The target is a DUF6950 domain-containing protein from Enterobacterales.

Target sequence: MEVHMIKTRLITDFINSLIGQPRVFGENDCNLVACKIIDIHAGTDLYNKLYQKYDSIEDGVAKAKELCGYSHILQPIKQNFKLVDGELEDGDLLVTEHKIGRRKYYSVALYFSGYVLIANEDDIWITSPVYSIEYESAYRFGGE

Starting minibinder sequence: MKKVLRRLIIKAIRQVKNKSPEVLKILKELENVESDEEEEEAMQKIYKNERLNKVLDAMMFFN

Predicted complex (target, then binder):
């Protein structure tokens, strides 16, 4: 059985599990989505280490550092994925840097088949055409 | 600021446990923003509030 087919099925099963669900910190927030995708590709266990371990932003930062050794999601993305220098492919993580005053934060969206997985204005997970969002960079698993 | 970013900030503040009266007031002001000026005024209060500054620091974790 080809590894690509298994990873694709795991990614689509995960996307399908989110569609129509409200976004909830510690259950299915953007950090945990990225963790799941990294786990599928790299064989890590970030998602399970963090799932239901926090229900606030402050606690989530402490838990990510304690249990997974990172301070923001771009760290594990860069550790496992490489910057994309071409057209998008299924499973790519699209990243935008935002600033709030002097602070930086990173929004991450999963690309799949011309669509992106995002939370809409009501905090419900949907897919939307990739052209409906702006992003600055894309990352792809580089171990394959 | 973009509407999606403001909504994320509001959601993050709503999840703060044991909110002080000051935090609750700032949250209501941010929720009811109607202009860029009102938004900036509310954000300045967030920057000056010790607890909410930590929330902003943590937002890089939750994008």
């Amino acid at each position: 059985m080809e590894v690509h087919m298994i990873k694709t099925r795991l990614i689509t099963d995960f996307i399908n599990s989110l569609i129509g669900q409200p976004r909830v910190f510690g259950e299915n927030d953007c950090n945990l989505v990225a963790c799941k995708i990294i786990d599928i590709h790299a064989g890590t266990d970030l998602y399970n280490k963090l799932y239901q371990k926090y229900d606030s932003i402050e606690d989530g930062v402490a838990k990510a550092k304690e249990l997974c050794g990172y301070s923001h999601i771009l760290q594990p993305i860069k550790q496992n994925f490489k910057l994309v220098d071409g057209e998008l492919e299924d499973g790519d993580l699209l990243v935008t840097e935002h600033k709030i005053g002097r602070r930086k934060y990173y929004s991450v969206a999963l690309y799949f088949s011309g669509y992106v997985l995002i939370a809409n204005e009501d905090d419900i997970w949907i897919t939307s055409p990739v052209y409906s969002i702006e992003y600055e960079s894309a990352y792809r698993f580089g171990g394959e | 600021m973009k509407k999606v970013l403001r909504r994320l900030i509001i959601k993050a503040i709503r999840q703060v446990k044991n909110k002080s009266p000051e935090v609750l007031k700032i949250l209501k002001e941010l929720e009811n923003v109607e202009s860029d000026e009102e938004e900036e005024e509310a954000m300045q209060k967030i920057y000056k509030n010790e607890r909410l500054n930590k929330v902003l620091d943590a937002m890089m974790f939750f994008n």

Every structure here is modelled, and every verdict on binding is a prediction drawn from it rather than a measurement.

## Variant 1

In the binder's helix 1, K11 touches target F25, forms a salt bridge with target D123 and hydrogen-bonds to the backbone of target R23. In helix 3, Y47 bonds to the backbone of target G101. What do K11R and Y47F do?

They are predicted to be harmless, without gain, so the starting design remains the parent sequence. R11 keeps the salt bridge but still sits near the positive target R23, while F47 trades its hydrogen bond for contact with target I100. Gains and losses may cancel.

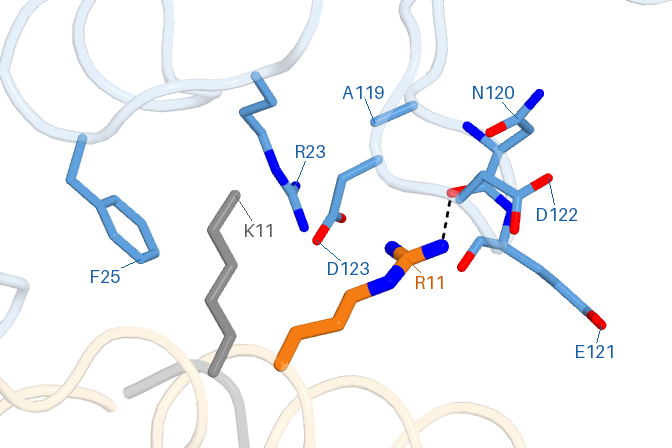
K11R near target R23, F25 and D123, with the old side chain gray, the new one orange and target residues blue. Dashes in these pictures mark polar contacts in a single prediction; some don't hold up in repeat predictions, and the text doesn't count them.

## Variant 2

Binder Y47 bonds to target G101. In helix 4, K54 grazes target E58, and F62 rests against target F25, Y54, I57 and G60. How do Y47R, K54I and F62H fare?

This variant is a poorer predicted binder and is dropped. It has no reliable modelled placement, though polar histidine may suit that largely hydrophobic patch less well.

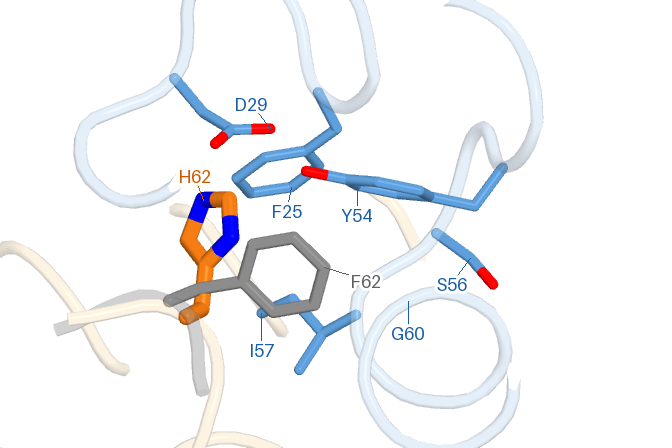
F62H near target F25, Y54, I57 and G60.

## Variant 3

Binder A58 touches target I57, F61 meets target N31, Y54, G60 and V61, and the terminal N63 meets target C30, Y106 and S107. What follows from A58L, F61W and N63R?

The variant is less likely to bind, by the model, and is set aside. Its position is uncertain, but three larger side chains could crowd this end of the interface.

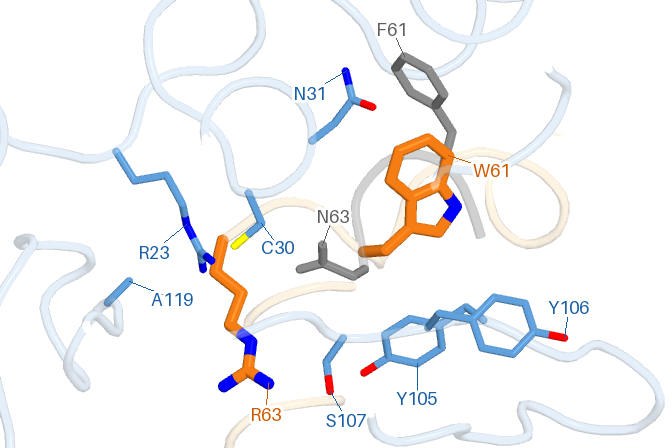
F61W and N63R, overlaid on the parent's pose, near target C30, N31 and Y106.

## Variant 4

Binder K11 contacts target R23, F25 and D123, Y47 bonds to target G101, and M60 in helix 4 lies against target H72 and Y105. What happens with K11F, Y47L and M60Q?

Together they are predicted to be advantageous, and all enter the parent sequence. F11 lies against target R23, F25 and D123, L47 skims target I100 and R103, and Q60 retains target Y105. Binder R14 now pairs with target D123. Replacing a positive charge beside target R23 with a ring plausibly helps, although no mutation is isolated.

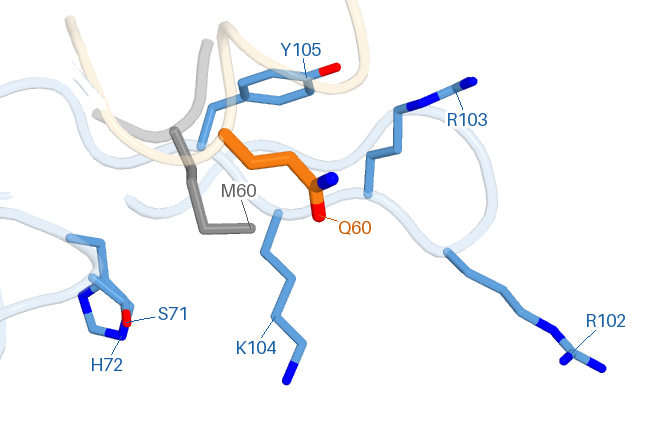
M60Q near target H72 and Y105.

## Variant 5

In helix 4, binder N53 hydrogen-bonds to target R103, while F62 now only brushes target F25, N31 and I57. Do N53K and F62L change the prediction?

The pair is predicted to be tolerated, and the parent sequence stays. K53 hardly reaches target R103, and L62 finds no stable partner. These positions may contribute little in this parent.

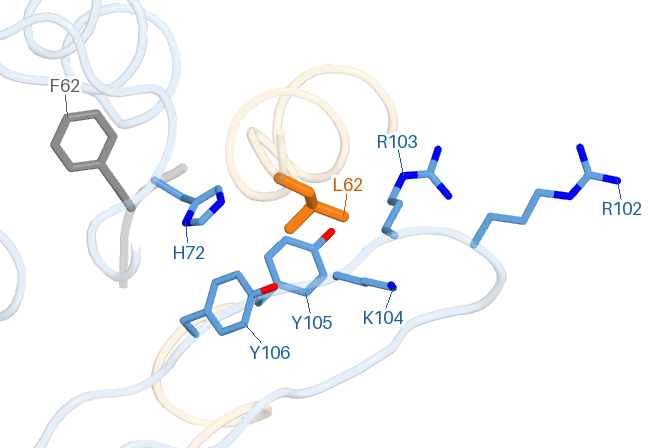
F62L, with the parent overlaid on the new pose, near target H72, R103 and Y105.

## Variant 6

Binder Q60 rests on target Y105, and F61 on target V61. What is the effect of Q60Y and F61H?

It is predicted to be harmful, so neither is kept. The model cannot place the binder with confidence, and the old contacts do not explain the decline.

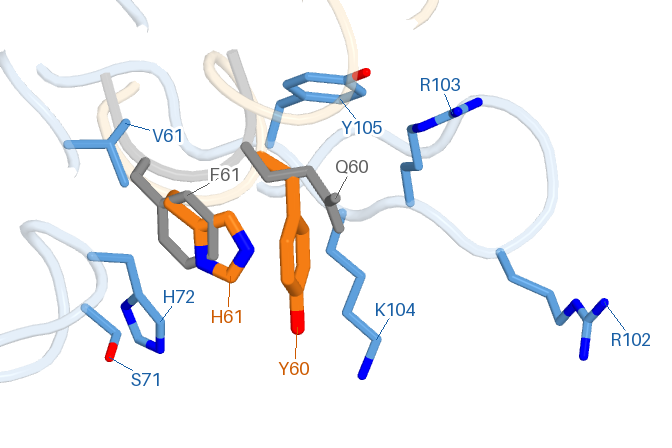
Q60Y and F61H near target V61, H72 and Y105.

## Variant 7

Binder L56, in helix 4, touches target I100 and R103, and its backbone bonds to target Y105. Q60 and F61 meet target Y105 and V61, respectively. How do L56F, Q60D and F61H fare?

This is a much poorer predicted binder, and it is discarded. No dependable structure emerges. Perhaps the larger, rigid phenylalanine at 56 displaces the backbone from its hydrogen bond, but the other mutations could also matter.

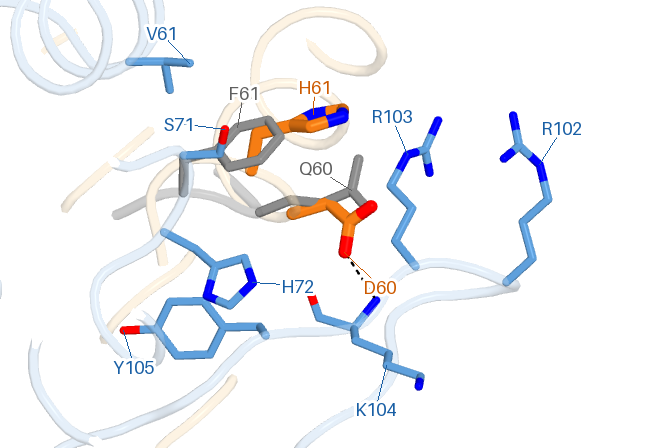
Q60D and F61H near target V61, R103 and Y105.

## Variant 8

Binder L56 sits against target I100 and R103, which L47 only skims, and D57 forms a salt bridge with target R103. What comes of L47F, L56F and D57L?

They are predicted to be severely damaging, leaving the parent sequence unchanged. The new contacts are unresolved, but leucine cannot form the salt bridge, and the added rings may crowd target I100.

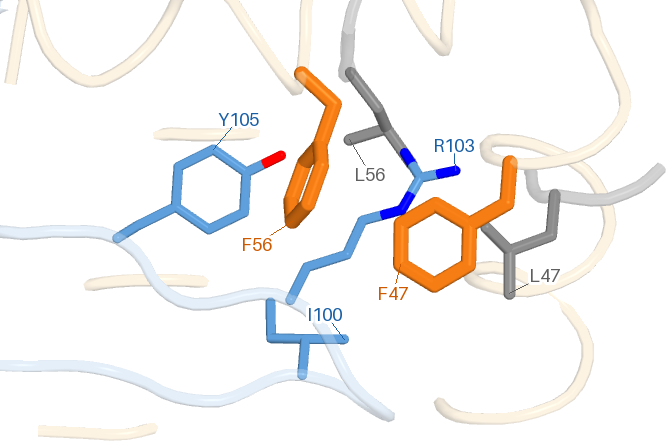
L47F and L56F near target I100, R103 and Y105.

## Variant 9

Binder F11 covers target R23, F25 and D123, Q60 touches target Y105, and N63 bonds to the backbones of target C30 and Y106. What about F11K, Q60M and N63Q?

By the model, this variant is less likely to bind, and it is not kept. Its placement is unclear. Lysine may restore repulsion from target R23, while the longer glutamine could disturb the terminal hydrogen bonds.

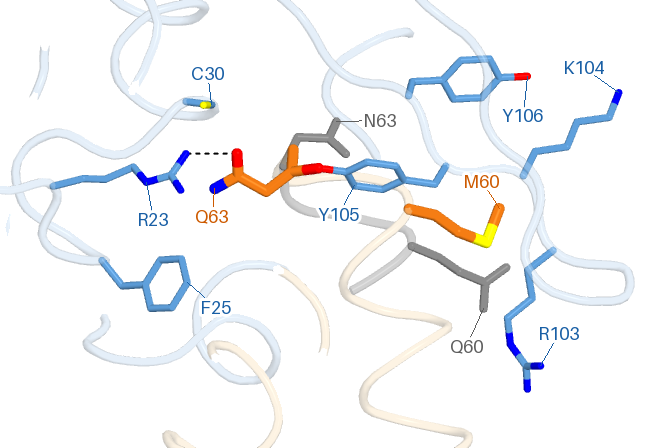
Q60M and N63Q near target C30, Y105 and Y106.

## Variant 10

In helix 1, binder L5 touches target H98, I100 and Y105. R7 lies along target N120 and E121, bonding to the backbones of target A119 and N120. What do L5F and R7Y do?

They are predicted to be helpful and join the parent sequence. Both rings rest on the same partners as before, although the arginine's hydrogen bonds disappear. Binder R14 gains a bond to the backbone of target E121, and L47 settles against target I100. Broader aromatic surfaces may fit better at either position or both.

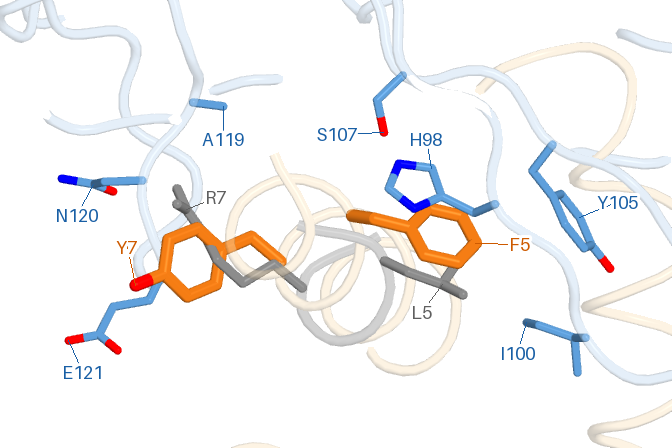
L5F and R7Y near target H98, I100, Y105, N120 and E121.

## Variant 11

Binder F11 now spans target R23, V24, F25 and D123, while L56 contacts target I100, R103 and Y105. Where do F11I and L56F lead?

They give a far poorer predicted binder, which is dropped. With no trustworthy placement, the cause is uncertain: isoleucine may cover too little at 11, and phenylalanine may be too bulky at 56.

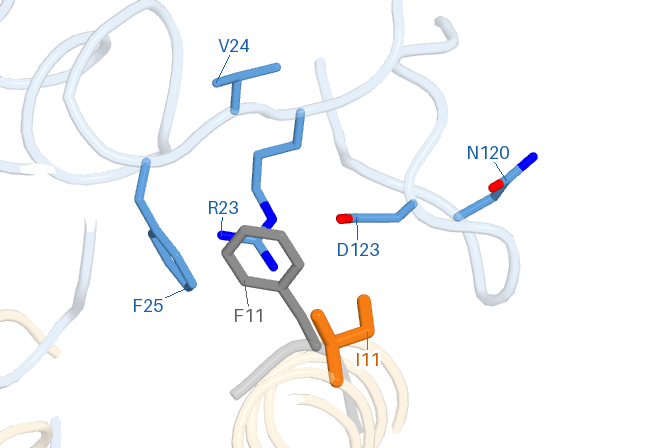
F11I near target R23, V24, F25 and D123.

## Variant 12

Binder Q60 touches target R103 and Y105, and F61 touches target V61 and S71. How does the design respond to Q60E and F61K?

It is about as likely to bind, by the model, so the parent sequence stands. E60 keeps both partners, and K61 still reaches target V61. Position 61 apparently does not require a ring here.

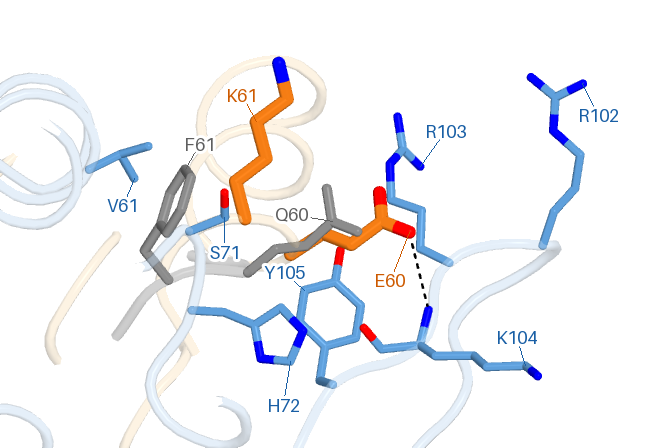
Q60E and F61K near target V61, S71, R103 and Y105.

## Variant 13

Binder L8, in helix 1, makes only glancing contact with target R23 and C30, while F61 meets target V61 and S71. What happens with L8D and F61H?

The result is a far better predicted binder and becomes the parent sequence. D8 forms a salt bridge with target R23, and H61 retains target V61. The backbones of binder Q60 and N63 gain bonds to target H72 and Y106, respectively. Pairing the arginine with a negative charge is a likely reason, though neither mutation is tested alone.

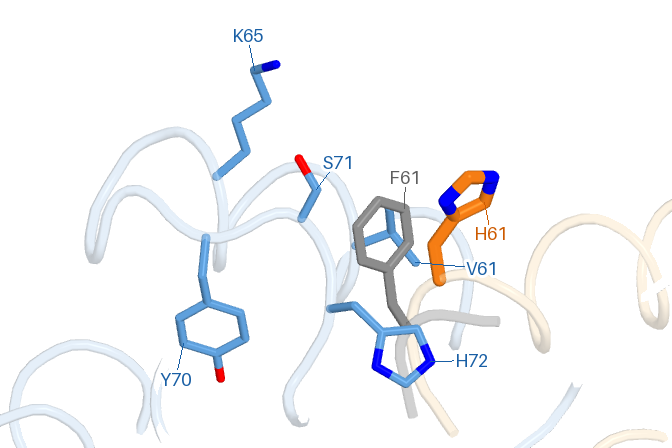
F61H near target V61, S71 and H72.

## Variant 14

Binder D8 pairs with target R23, and N53 hydrogen-bonds to target R103. What is the effect of D8L and N53Y?

The combination is predicted to be very harmful and is rejected. L8 scarcely reaches target R23 and C30, whereas Y53 still bonds to target R103. Binder M1 also loses target L94 and A109, and F62 loses target F25. The missing salt bridge is the likeliest cause, though N53Y may contribute.

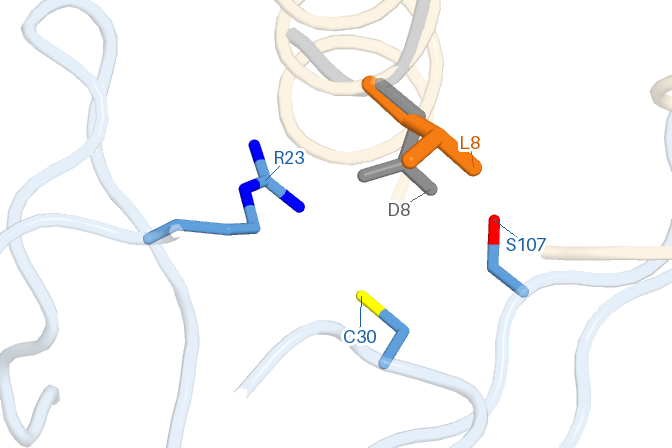
D8L near target R23, C30 and S107.

## Variant 15

Binder F11 lies across target R23, V24, F25 and D123, and L47 rests on target I100. How do F11M and L47I fare?

The variant is much less likely to bind, by the model, and is not carried forward. Both new residues keep the same partners, although binder F62 loses target F25. The contacts do not readily explain so large a decline; side-chain shape may matter.

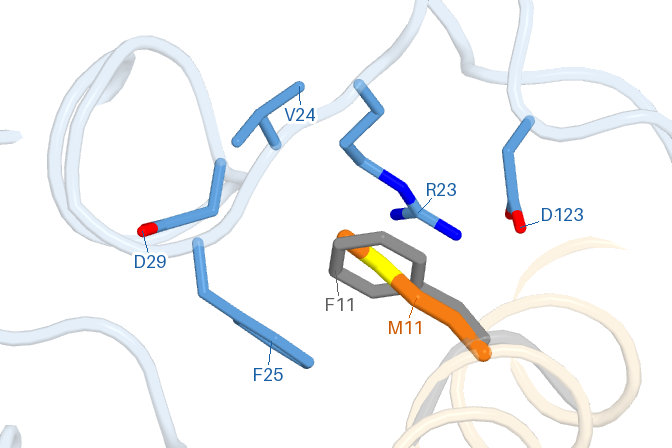
F11M near target R23, V24, F25 and D123.

## Variant 16

Binder Y7 leans on target N120 and E121, and F11 on target R23, V24, F25 and D123. What follows from Y7R and F11I?

These mutations are predicted to be highly damaging, and the parent sequence stays. The model finds no convincing arrangement. Removing both rings may leave helix 1 fitting the target's loops poorly.

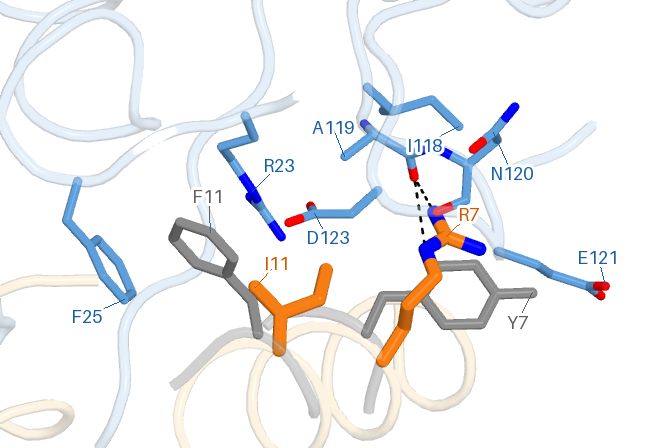
Y7R and F11I near target R23, F25, N120 and E121.

## Variant 17

Binder D57 pairs with target R103, M59 touches target I57 and Y105, and the backbone of N63 bonds to target H72 and Y106. What do D57T, M59Q and N63R do?

They make a much poorer predicted binder and are discarded. T57 offers target R103 only a hydrogen bond, Q59 keeps its partners, and R63 touches target S107 without the backbone bonds. Binder F62 loses target F25 and D29. Weaker anchoring at this end probably outweighs a new salt bridge between binder R51 and target E58.

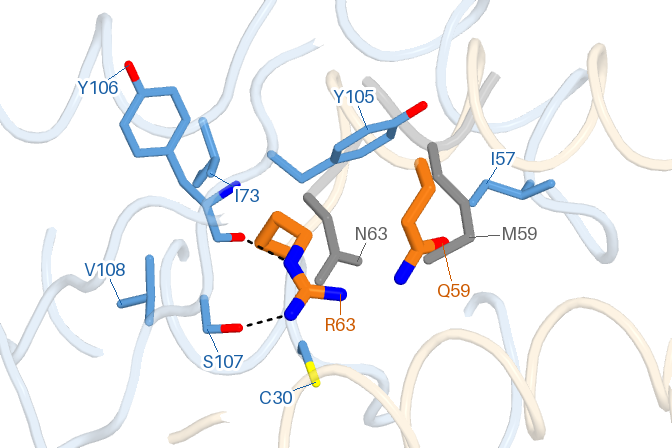
M59Q and N63R near target I57, Y105, Y106 and S107.

## Variant 18

Binder I9, in helix 1, grazes target I100, while F11 covers target R23, V24, F25 and D123. What comes of I9W and F11K?

By the model, the variant is far less likely to bind, so it is dropped. Its contacts cannot be assigned reliably. Lysine may be repelled by target R23, and tryptophan may be too large for position 9.

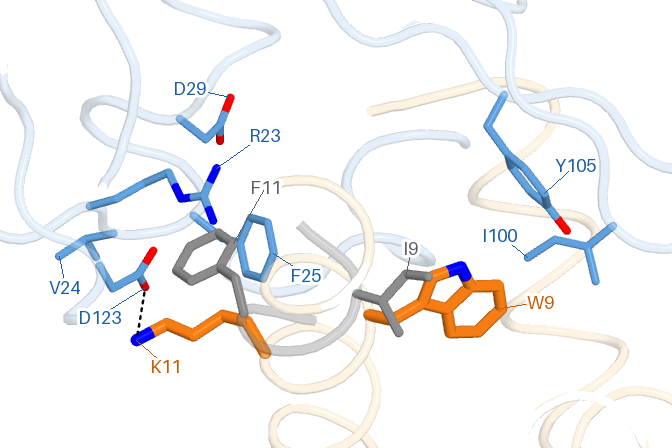
I9W and F11K near target R23, F25, I100 and D123.

## What the predictions favor

The best design overall is variant 13, a far better predicted binder than the start, with a confidently modelled interface. It carries L5F, R7Y, L8D, K11F, Y47L, M60Q and F61H.

Final sequence: MKKVFRYDIIFAIRQVKNKSPEVLKILKELENVESDEEEEEAMQKILKNERLNKVLDAMQHFN

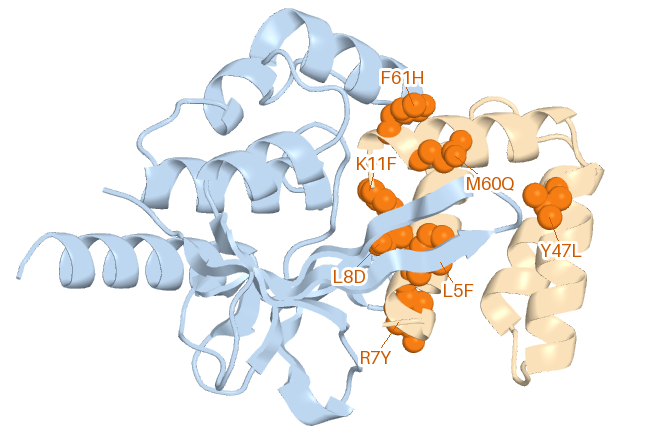
The final complex, with the target pale blue, the binder pale orange and side chains that differ from the start as orange spheres.

Every variant combines mutations, so preferences at single positions are inferences. In helix 1, the predictions favor aspartate at 8 to pair with target R23 and phenylalanine at 11 to cover target R23, V24, F25 and D123. They also favor aromatic residues at 5, against target H98, I100 and Y105, and at 7, against target N120 and E121. Binder R14 supplies a positive partner for target D123.

In helices 3 and 4, the favored design has leucines at 47 and 56 against target I100, an acid at 57 for target R103, and phenylalanine at 62 among target F25, Y54 and I57. The terminal N63 adds backbone hydrogen bonds. Positions 60 and 61 appear more accommodating and can accept some polar or charged residues.

The predictions argue against lysine, isoleucine or methionine in place of binder F11, phenylalanine at 56, longer side chains at 63, and removal of the negative charge at 8 or 57.